Q: The target is a DNA-binding response regulator from Burkholderiales, possibly just one domain of it.

Target sequence: MTIAGPRFLLVDDHALFRMGLGLMLAERWPQALLTQAGTWAQALEHLRHQPVDLVMLDVHLPDGHGLSDLPALKAAAPQTRVLFMSGEVTADLIAQAREVGAEGFIPKSAQADDIVAAVQTLLRGETSFASLPYAALSTLQGGGGQGPRVPELAMLVSEAGPSFTELQLQILRYLGRGTPNKAIARQLGMSESAVRAEVSWITEWLQATSRQEAYDRAVARGLLPP

Starting minibinder: MSDEERRREMRRELRDMIATLQFLNLVIPIAERRVAAADDPELTELAREQFEELKRFQAEFEELIEEKAEAFRRLRRRIRRGGGRR

Modelled complex:
Amino acid sequence: MTIAGPRFLLVDDHALFRMGLGLMLAERWPQALLTQAGTWAQALEHLRHQPVDLVMLDVHLPDGHGLSDLPALKAAAPQTRVLFMSGEVTADLIAQAREVGAEGFIPKSAQADDIVAAVQTLLRGETSFASLPYAALSTLQGGGGQGPRVPELAMLVSEAGPSFTELQLQILRYLGRGTPNKAIARQLGMSESAVRAEVSWITEWLQATSRQEAYDRAVARGLLPP
Amino acid sequence: MSDEERRREMRRELRDMIATLQFLNLVIPIAERRVAAADDPELTELAREQFEELKRFQAEFEELIEEKAEAFRRLRRRIRRGGGRR
Repeated sequence: MTIAGPRFLLVDDHALFRMGLGLMLAERWPQALLTQAGTWAQALEHLRHQPVDLVMLDVHLPDGHGLSDLPALKAAAPQTRVLFMSGEVTADLIAQAREVGAEGFIPKSAQADDIVAAVQTLLRGETSFASLPYAALSTLQGGGGQGPRVPELAMLVSEAGPSFTELQLQILRYLGRGTPNKAIARQLGMSESAVRAEVSWITEWLQATSRQEAYDRAVARGLLPP
Repeated sequence: MSDEERRREMRRELRDMIATLQFLNLVIPIAERRVAAADDPELTELAREQFEELKRFQAEFEELIEEKAEAFRRLRRRIRRGGGRR
């Protein structure tokens, strides 16, 4: 008797996103049955004809809105669990997802291990709702972090300014004091090369041409007290 | 549409594009590992094609996101200089 894997339905209007998510899920559940839908109508049609354990659902689709249309999905497939995925993560969206009866909400920016953990949680019959930090993506990485442009771009679109890590804020404070990288490394228990990488990254984020300018820009933007 | 409404819309679009770029950064290493792990020529070729497609898309997408980011920066500067007079 073959042990059946979970049955996933991936609903997003971007074919490349569906392909990448499928690769991630198949790596962790090699026996999974993976089906894809590019529209809300396609997703509902599939659910009428085949059982699905978990739908991974984009909030925005060309023919519907996942949050407002979730009751129709639940009516068609009351046993199917729903994990929303969104590029935008706000307290309001997470609250709306809970209110309409989704079992989870996770950012599209989440690490593979965090996505897998959320899926495992939902398959066990529990709920999983993301907390609100993009910086939390650095834990449990197997070999790569975010590319260097992502934090700069996240900073650009932030209304409240960037969310530097506590470590990055500590490094910024040392930059304002004129502390050389070797001394920063000693104070923070880091290698000198790790400090150089963080300093280079911080100065690029702030579009600064010097260590002092990076500190001055951070203060001017309200990221640090003077 | 007002400049403030346009700014909010462009910010939303950029957030979505950033999330896509973050996702590509997660899945490209998976695709690369599948190329290394394939044990038959046909599977190796398929895995390589998927990996190269993802890399091409990433490069093209990075260009698009930079264009949008620059347009957004220009709009932000215009709003600050104009003082929101409309």

A: All structures and outcomes here come from computational prediction, and none has been confirmed by experiment.

Q: What do the binder mutations N25H, in helix 1, and E66Q, in helix 2, do?

A: Predicted affinity is about the same. Neither this design nor the start has a reliable placement on the target, so there are no contacts to compare. The start remains the incumbent.

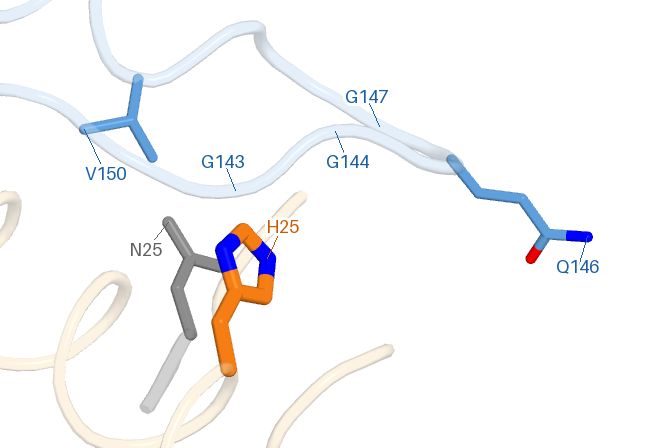
N25H near target G143, Q146 and V150, with the old side chain gray, the new one orange and target residues blue. The close-ups each come from a single predicted structure, whose polar contacts are dashed; the description keeps to bonds found in a majority of the models.

Q: What about A69W with R73W, both in helix 2?

A: Predicted affinity is lower, and both are dropped. The placement is still uncertain, so contacts cannot explain why these large aromatic side chains fare worse.

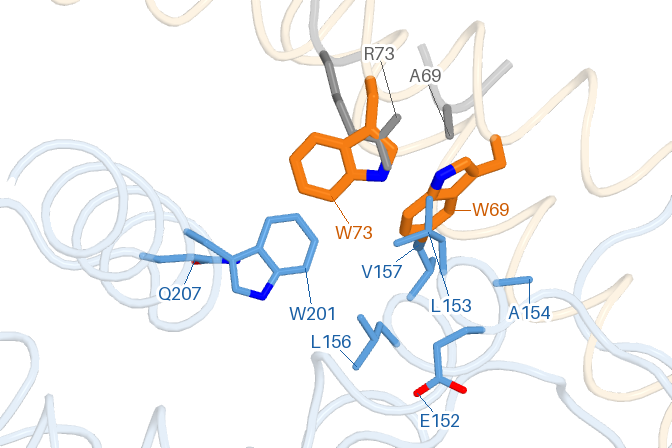
A69W and R73W with target L153, L156, V157 and W201.

Q: And L26Q, in helix 1?

A: Predicted affinity is much higher, and the binder now takes a defined position. Q26 hydrogen-bonds to the backbone of target A110, A112 and G143 and lies against Q111. Its amide can pair with exposed backbone groups, as leucine cannot, which probably anchors the helix. This becomes the incumbent.

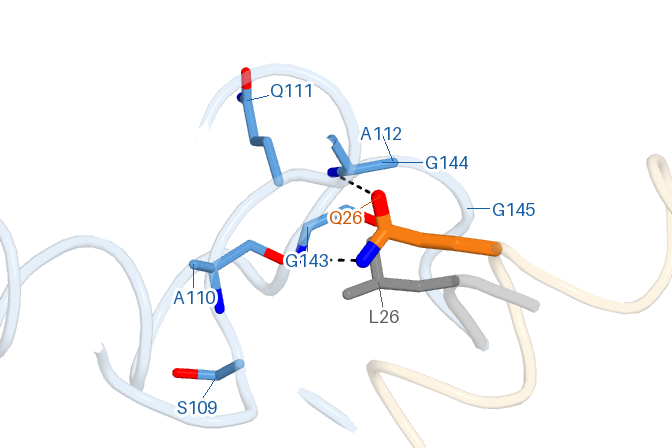
L26Q beside target A110, Q111, A112 and G143.

Q: How does F72Y, in helix 2, compare?

A: It leaves predicted affinity essentially unchanged. Either ring rests on target L156, and tyrosine also reaches A160, while binder R15 and N25 lose hydrogen bonds to the target backbone. F72 stays.

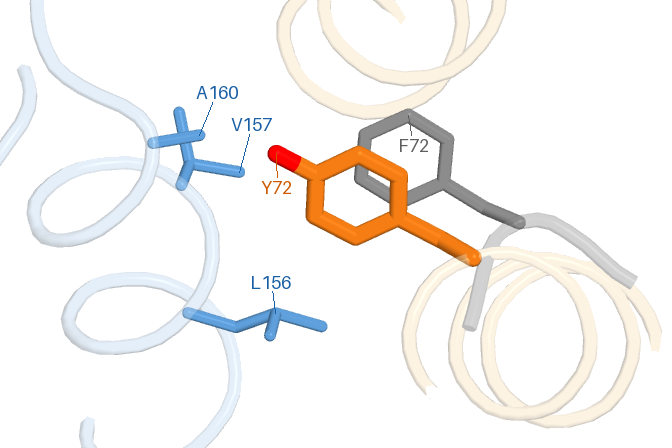
F72Y with target L156, V157 and A160.

Q: What happens with L21I, in helix 1?

A: Predicted affinity holds level. Both side chains only graze target V150, so the change in branching probably matters little. L21 is retained.

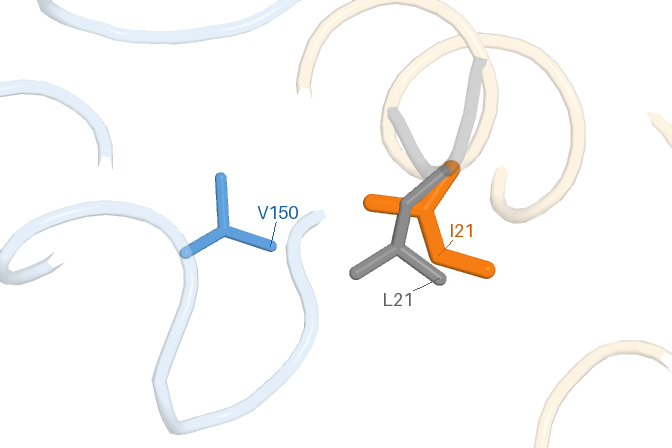
L21I next to target V150.

Q: Suppose Q26L is combined with Q50F in helix 2?

A: Predicted affinity is far lower. L26 loses glutamine's backbone hydrogen bonds and sits against target F17, G20, L21 and A112 as the binder shifts. F50 gives up a faint contact with target L23, and binder D16 loses its salt bridge to target K108. Given the earlier result for L26Q alone, position 26 is the likely main cause, though F50 may contribute. Neither is kept.

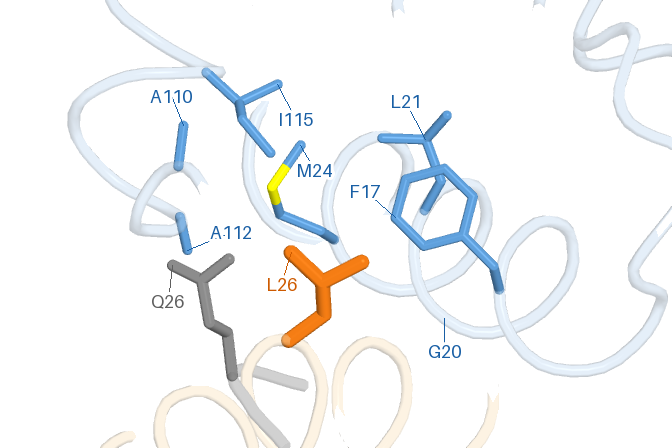
Q26L with target F17, G20, L21 and A112.

Q: What does I30Y do in helix 1?

A: It gives lower predicted affinity. I30 touches target M24 and E27, whereas tyrosine reaches only E27, and binder V27 loses contact with target L23. The ring may be too bulky to sit well on this target helix, so I30 stays.

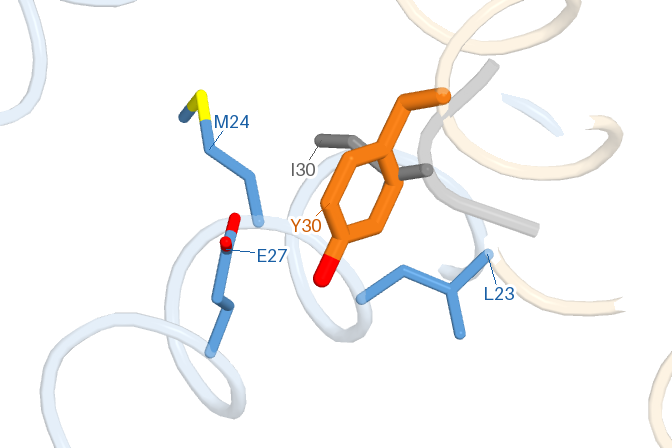
I30Y with target L23, M24 and E27.

Q: And R11Y, earlier in that helix?

A: Predicted affinity is lower. Tyrosine keeps arginine's contact with target V157 and adds W205, but the binder moves, and its T20 leaves target F17. The new contacts seem not to compensate for that displacement. The incumbent stands.

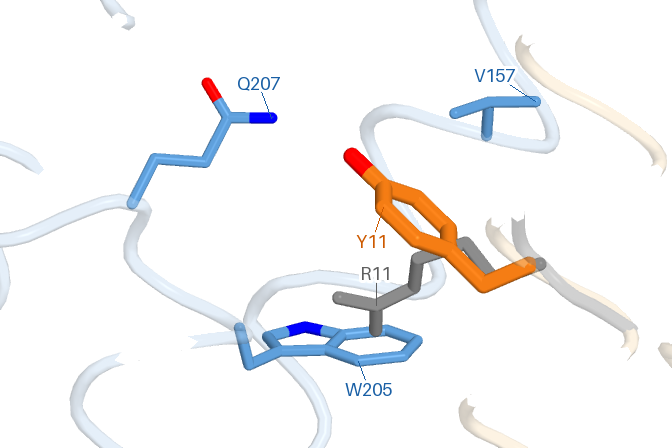
R11Y with target V157, W205 and Q207, the old binder overlaid on the new pose.

Q: How does Q58I, in helix 2, fare?

A: Predicted affinity is higher, making this the incumbent. Neither glutamine nor isoleucine touches the target consistently here, so the contacts do not explain the gain. Better packing between the binder's helices is one untested possibility.

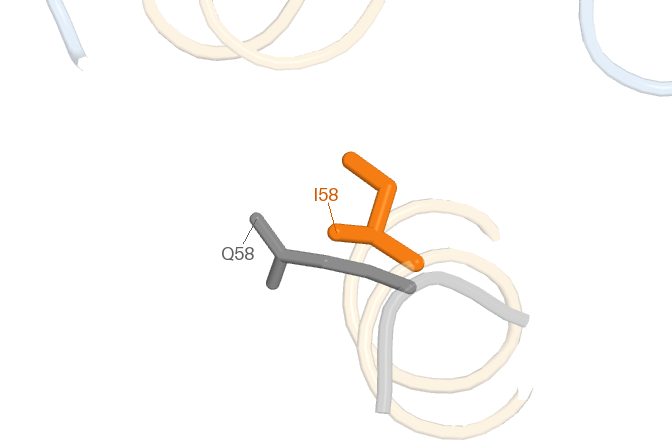
Q58I, with no target residue near enough to be drawn.

Q: What about I18Y, in helix 1?

A: The result is lower predicted affinity. I18 nestles against target L153 and V157, while tyrosine finds no lasting partner. The binder shifts, with its R11 and L14 leaving target V157 and its L21 leaving V150. This hydrophobic patch appears to suit a compact aliphatic side chain, and I18 is kept.

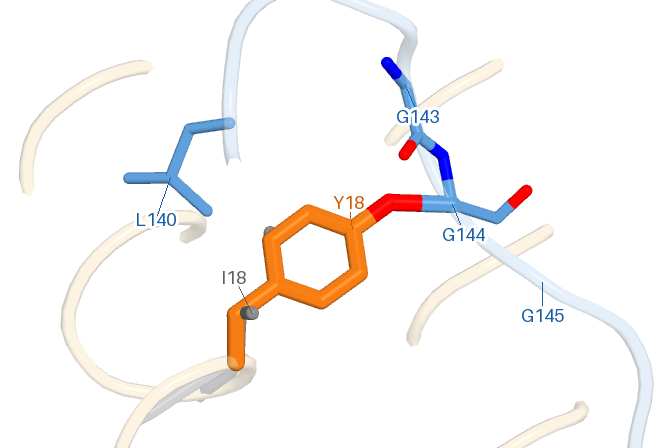
I18Y with target L140 and G143 to G145, the old binder overlaid on the new pose.

Q: What comes of Q26E together with F61Y in helix 2?

A: Predicted affinity is much lower, and both are discarded. E26 hydrogen-bonds to the backbone of target A112 and G144 but loses glutamine's bond to A110. Y61 lies on target L16, as phenylalanine does. Glutamate lacks the amide's hydrogen-bond donor, and tyrosine brings a hydroxyl to a nonpolar contact. Either could be costly, and this design cannot separate them.

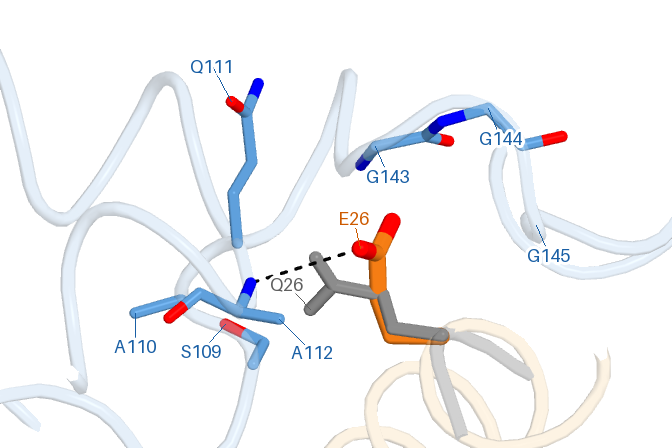
Q26E with target A110, Q111, A112 and G144.

Q: And T20V with L24S, both in helix 1?

A: Together they yield higher predicted affinity and form the new incumbent. T20 touches only target F17, while V20 contacts H14, L16 and F17. S24 still meets target L16, as leucine does. Binder D16 and A19 also settle against target K108, and binder E53 against M19. Replacing threonine's hydroxyl with a methyl plausibly suits the largely nonpolar surface, and serine may make room, but neither can be credited alone.

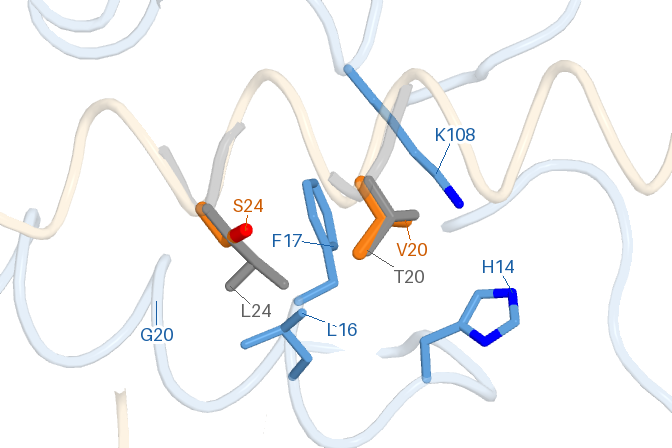
T20V and L24S with target H14, L16, F17 and K108.

Q: What is the effect of S2T, in the binder's N-terminal loop?

A: Predicted affinity hardly moves, as fits a position where neither residue has a persistent target contact. S2 stays.

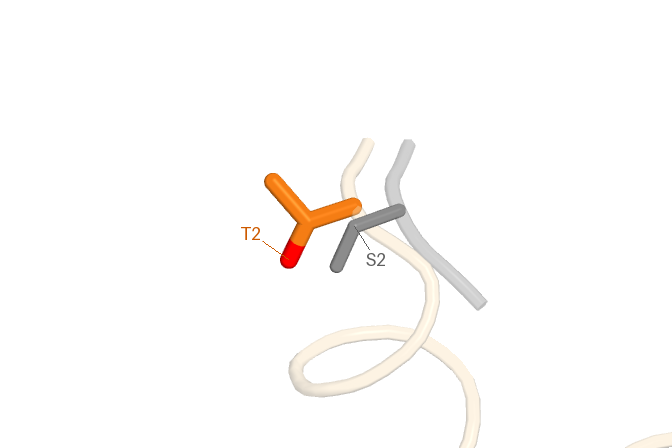
S2T, with no target residue within drawing range.

Q: What about Q22E, in helix 1?

A: Predicted affinity is similar. Q22 hydrogen-bonds to the backbone of target S138 and T139. Glutamate loses those bonds, keeps the contact with V150 and adds S109. The bonds seem dispensable, although the incumbent keeps Q22.

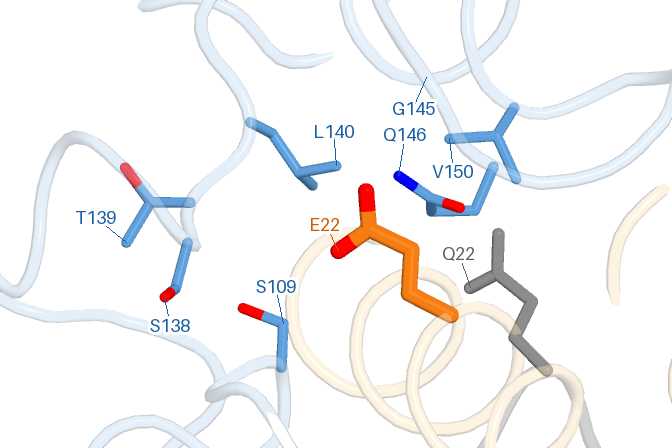
Q22E with target S109, S138, T139 and V150.

Q: And R15N, in the same helix?

A: There is no clear change in predicted affinity. Asparagine still touches target V157 but lacks arginine's hydrogen bond to its backbone, suggesting that this bond adds little. The mutation is not carried forward.

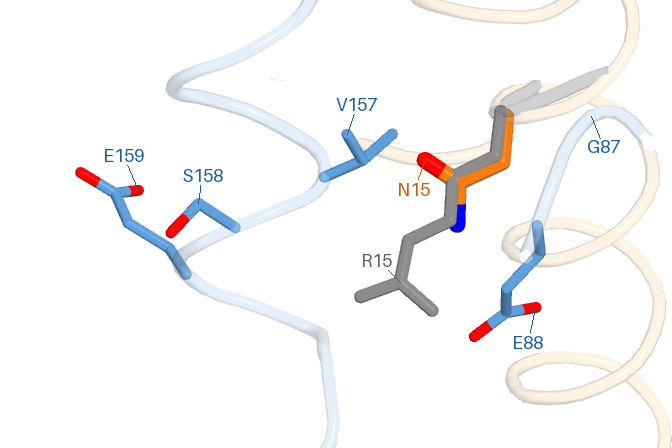
R15N with target V157, S158 and E159.

Q: How does Q22L compare?

A: Predicted affinity stays about where it is. Leucine trades glutamine's backbone hydrogen bonds for contacts with target S109 and G142, while remaining on V150. Position 22 thus appears to accept neutral polar, acidic and hydrophobic side chains. Q22 remains.

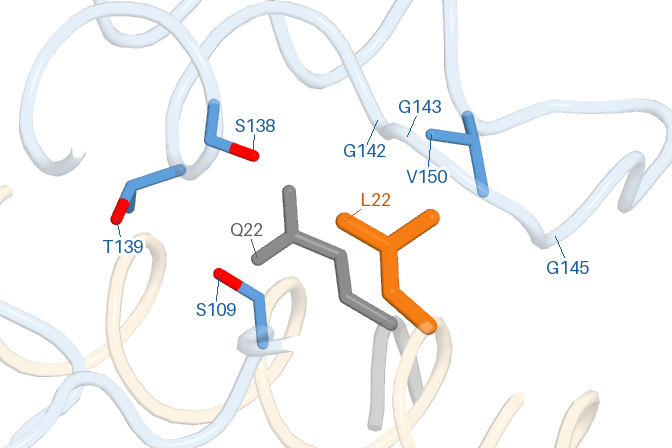
Q22L with target S109, G142 and V150.

Q: What about R34A in helix 1 with E62G in helix 2?

A: The pair leaves predicted affinity roughly unchanged. Alanine loses arginine's contact with target L23. E62 has no regular target partner, whereas G62 brushes target P148, which binder I65 and E66 now also touch. These changes may be minor or may cancel out. The incumbent is retained.

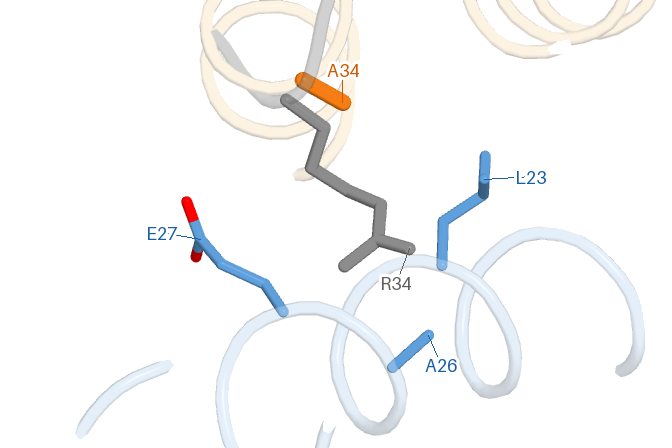
R34A with target L23, A26 and E27.

Q: Which design is best overall?

A: The one carrying L26Q, Q58I, T20V and L24S. It has a confidently modelled interface and far higher predicted affinity than the start.

Its sequence: MSDEERRREMRRELRDMIAVLQFSNQVIPIAERRVAAADDPELTELAREQFEELKRFIAEFEELIEEKAEAFRRLRRRIRRGGGRR

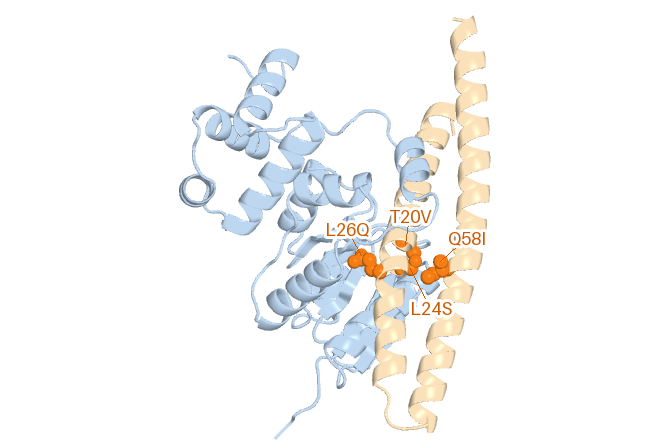
The final complex, with the target pale blue, the binder pale orange and side chains that differ from the start as orange spheres.

Q: What does this target want from a binder?

A: The predictions most clearly favor glutamine at binder position 26, where a neutral amide pairs with the backbone of target A110 and A112. Along the same helix they favor compact hydrophobic side chains: I18 on target L153 and V157, I30 on M24 and E27, and V20 on H14, L16 and F17, the last supported only together with S24. Isoleucine is also preferred over glutamine at 58, and touches target L16 in the final model.

That model also places binder F23 against target F17, L21 and M24, and binder F57 and F61 against target L16. Salt bridges join binder R11, D16 and R33 to target E159, K108 and E27, respectively. The individual worth of these contacts is untested.

Binder positions 2, 15, 21, 22 and 72 tolerate the substitutions tried, so not every modelled hydrogen bond needs preserving. The predictions disfavor leucine at 26, tyrosine at 11, 18 or 30, and the pairs A69W with R73W and Q26E with F61Y. They favor a polar anchor on the target's exposed backbone, flanked by nonpolar side chains that fit without displacing the helix.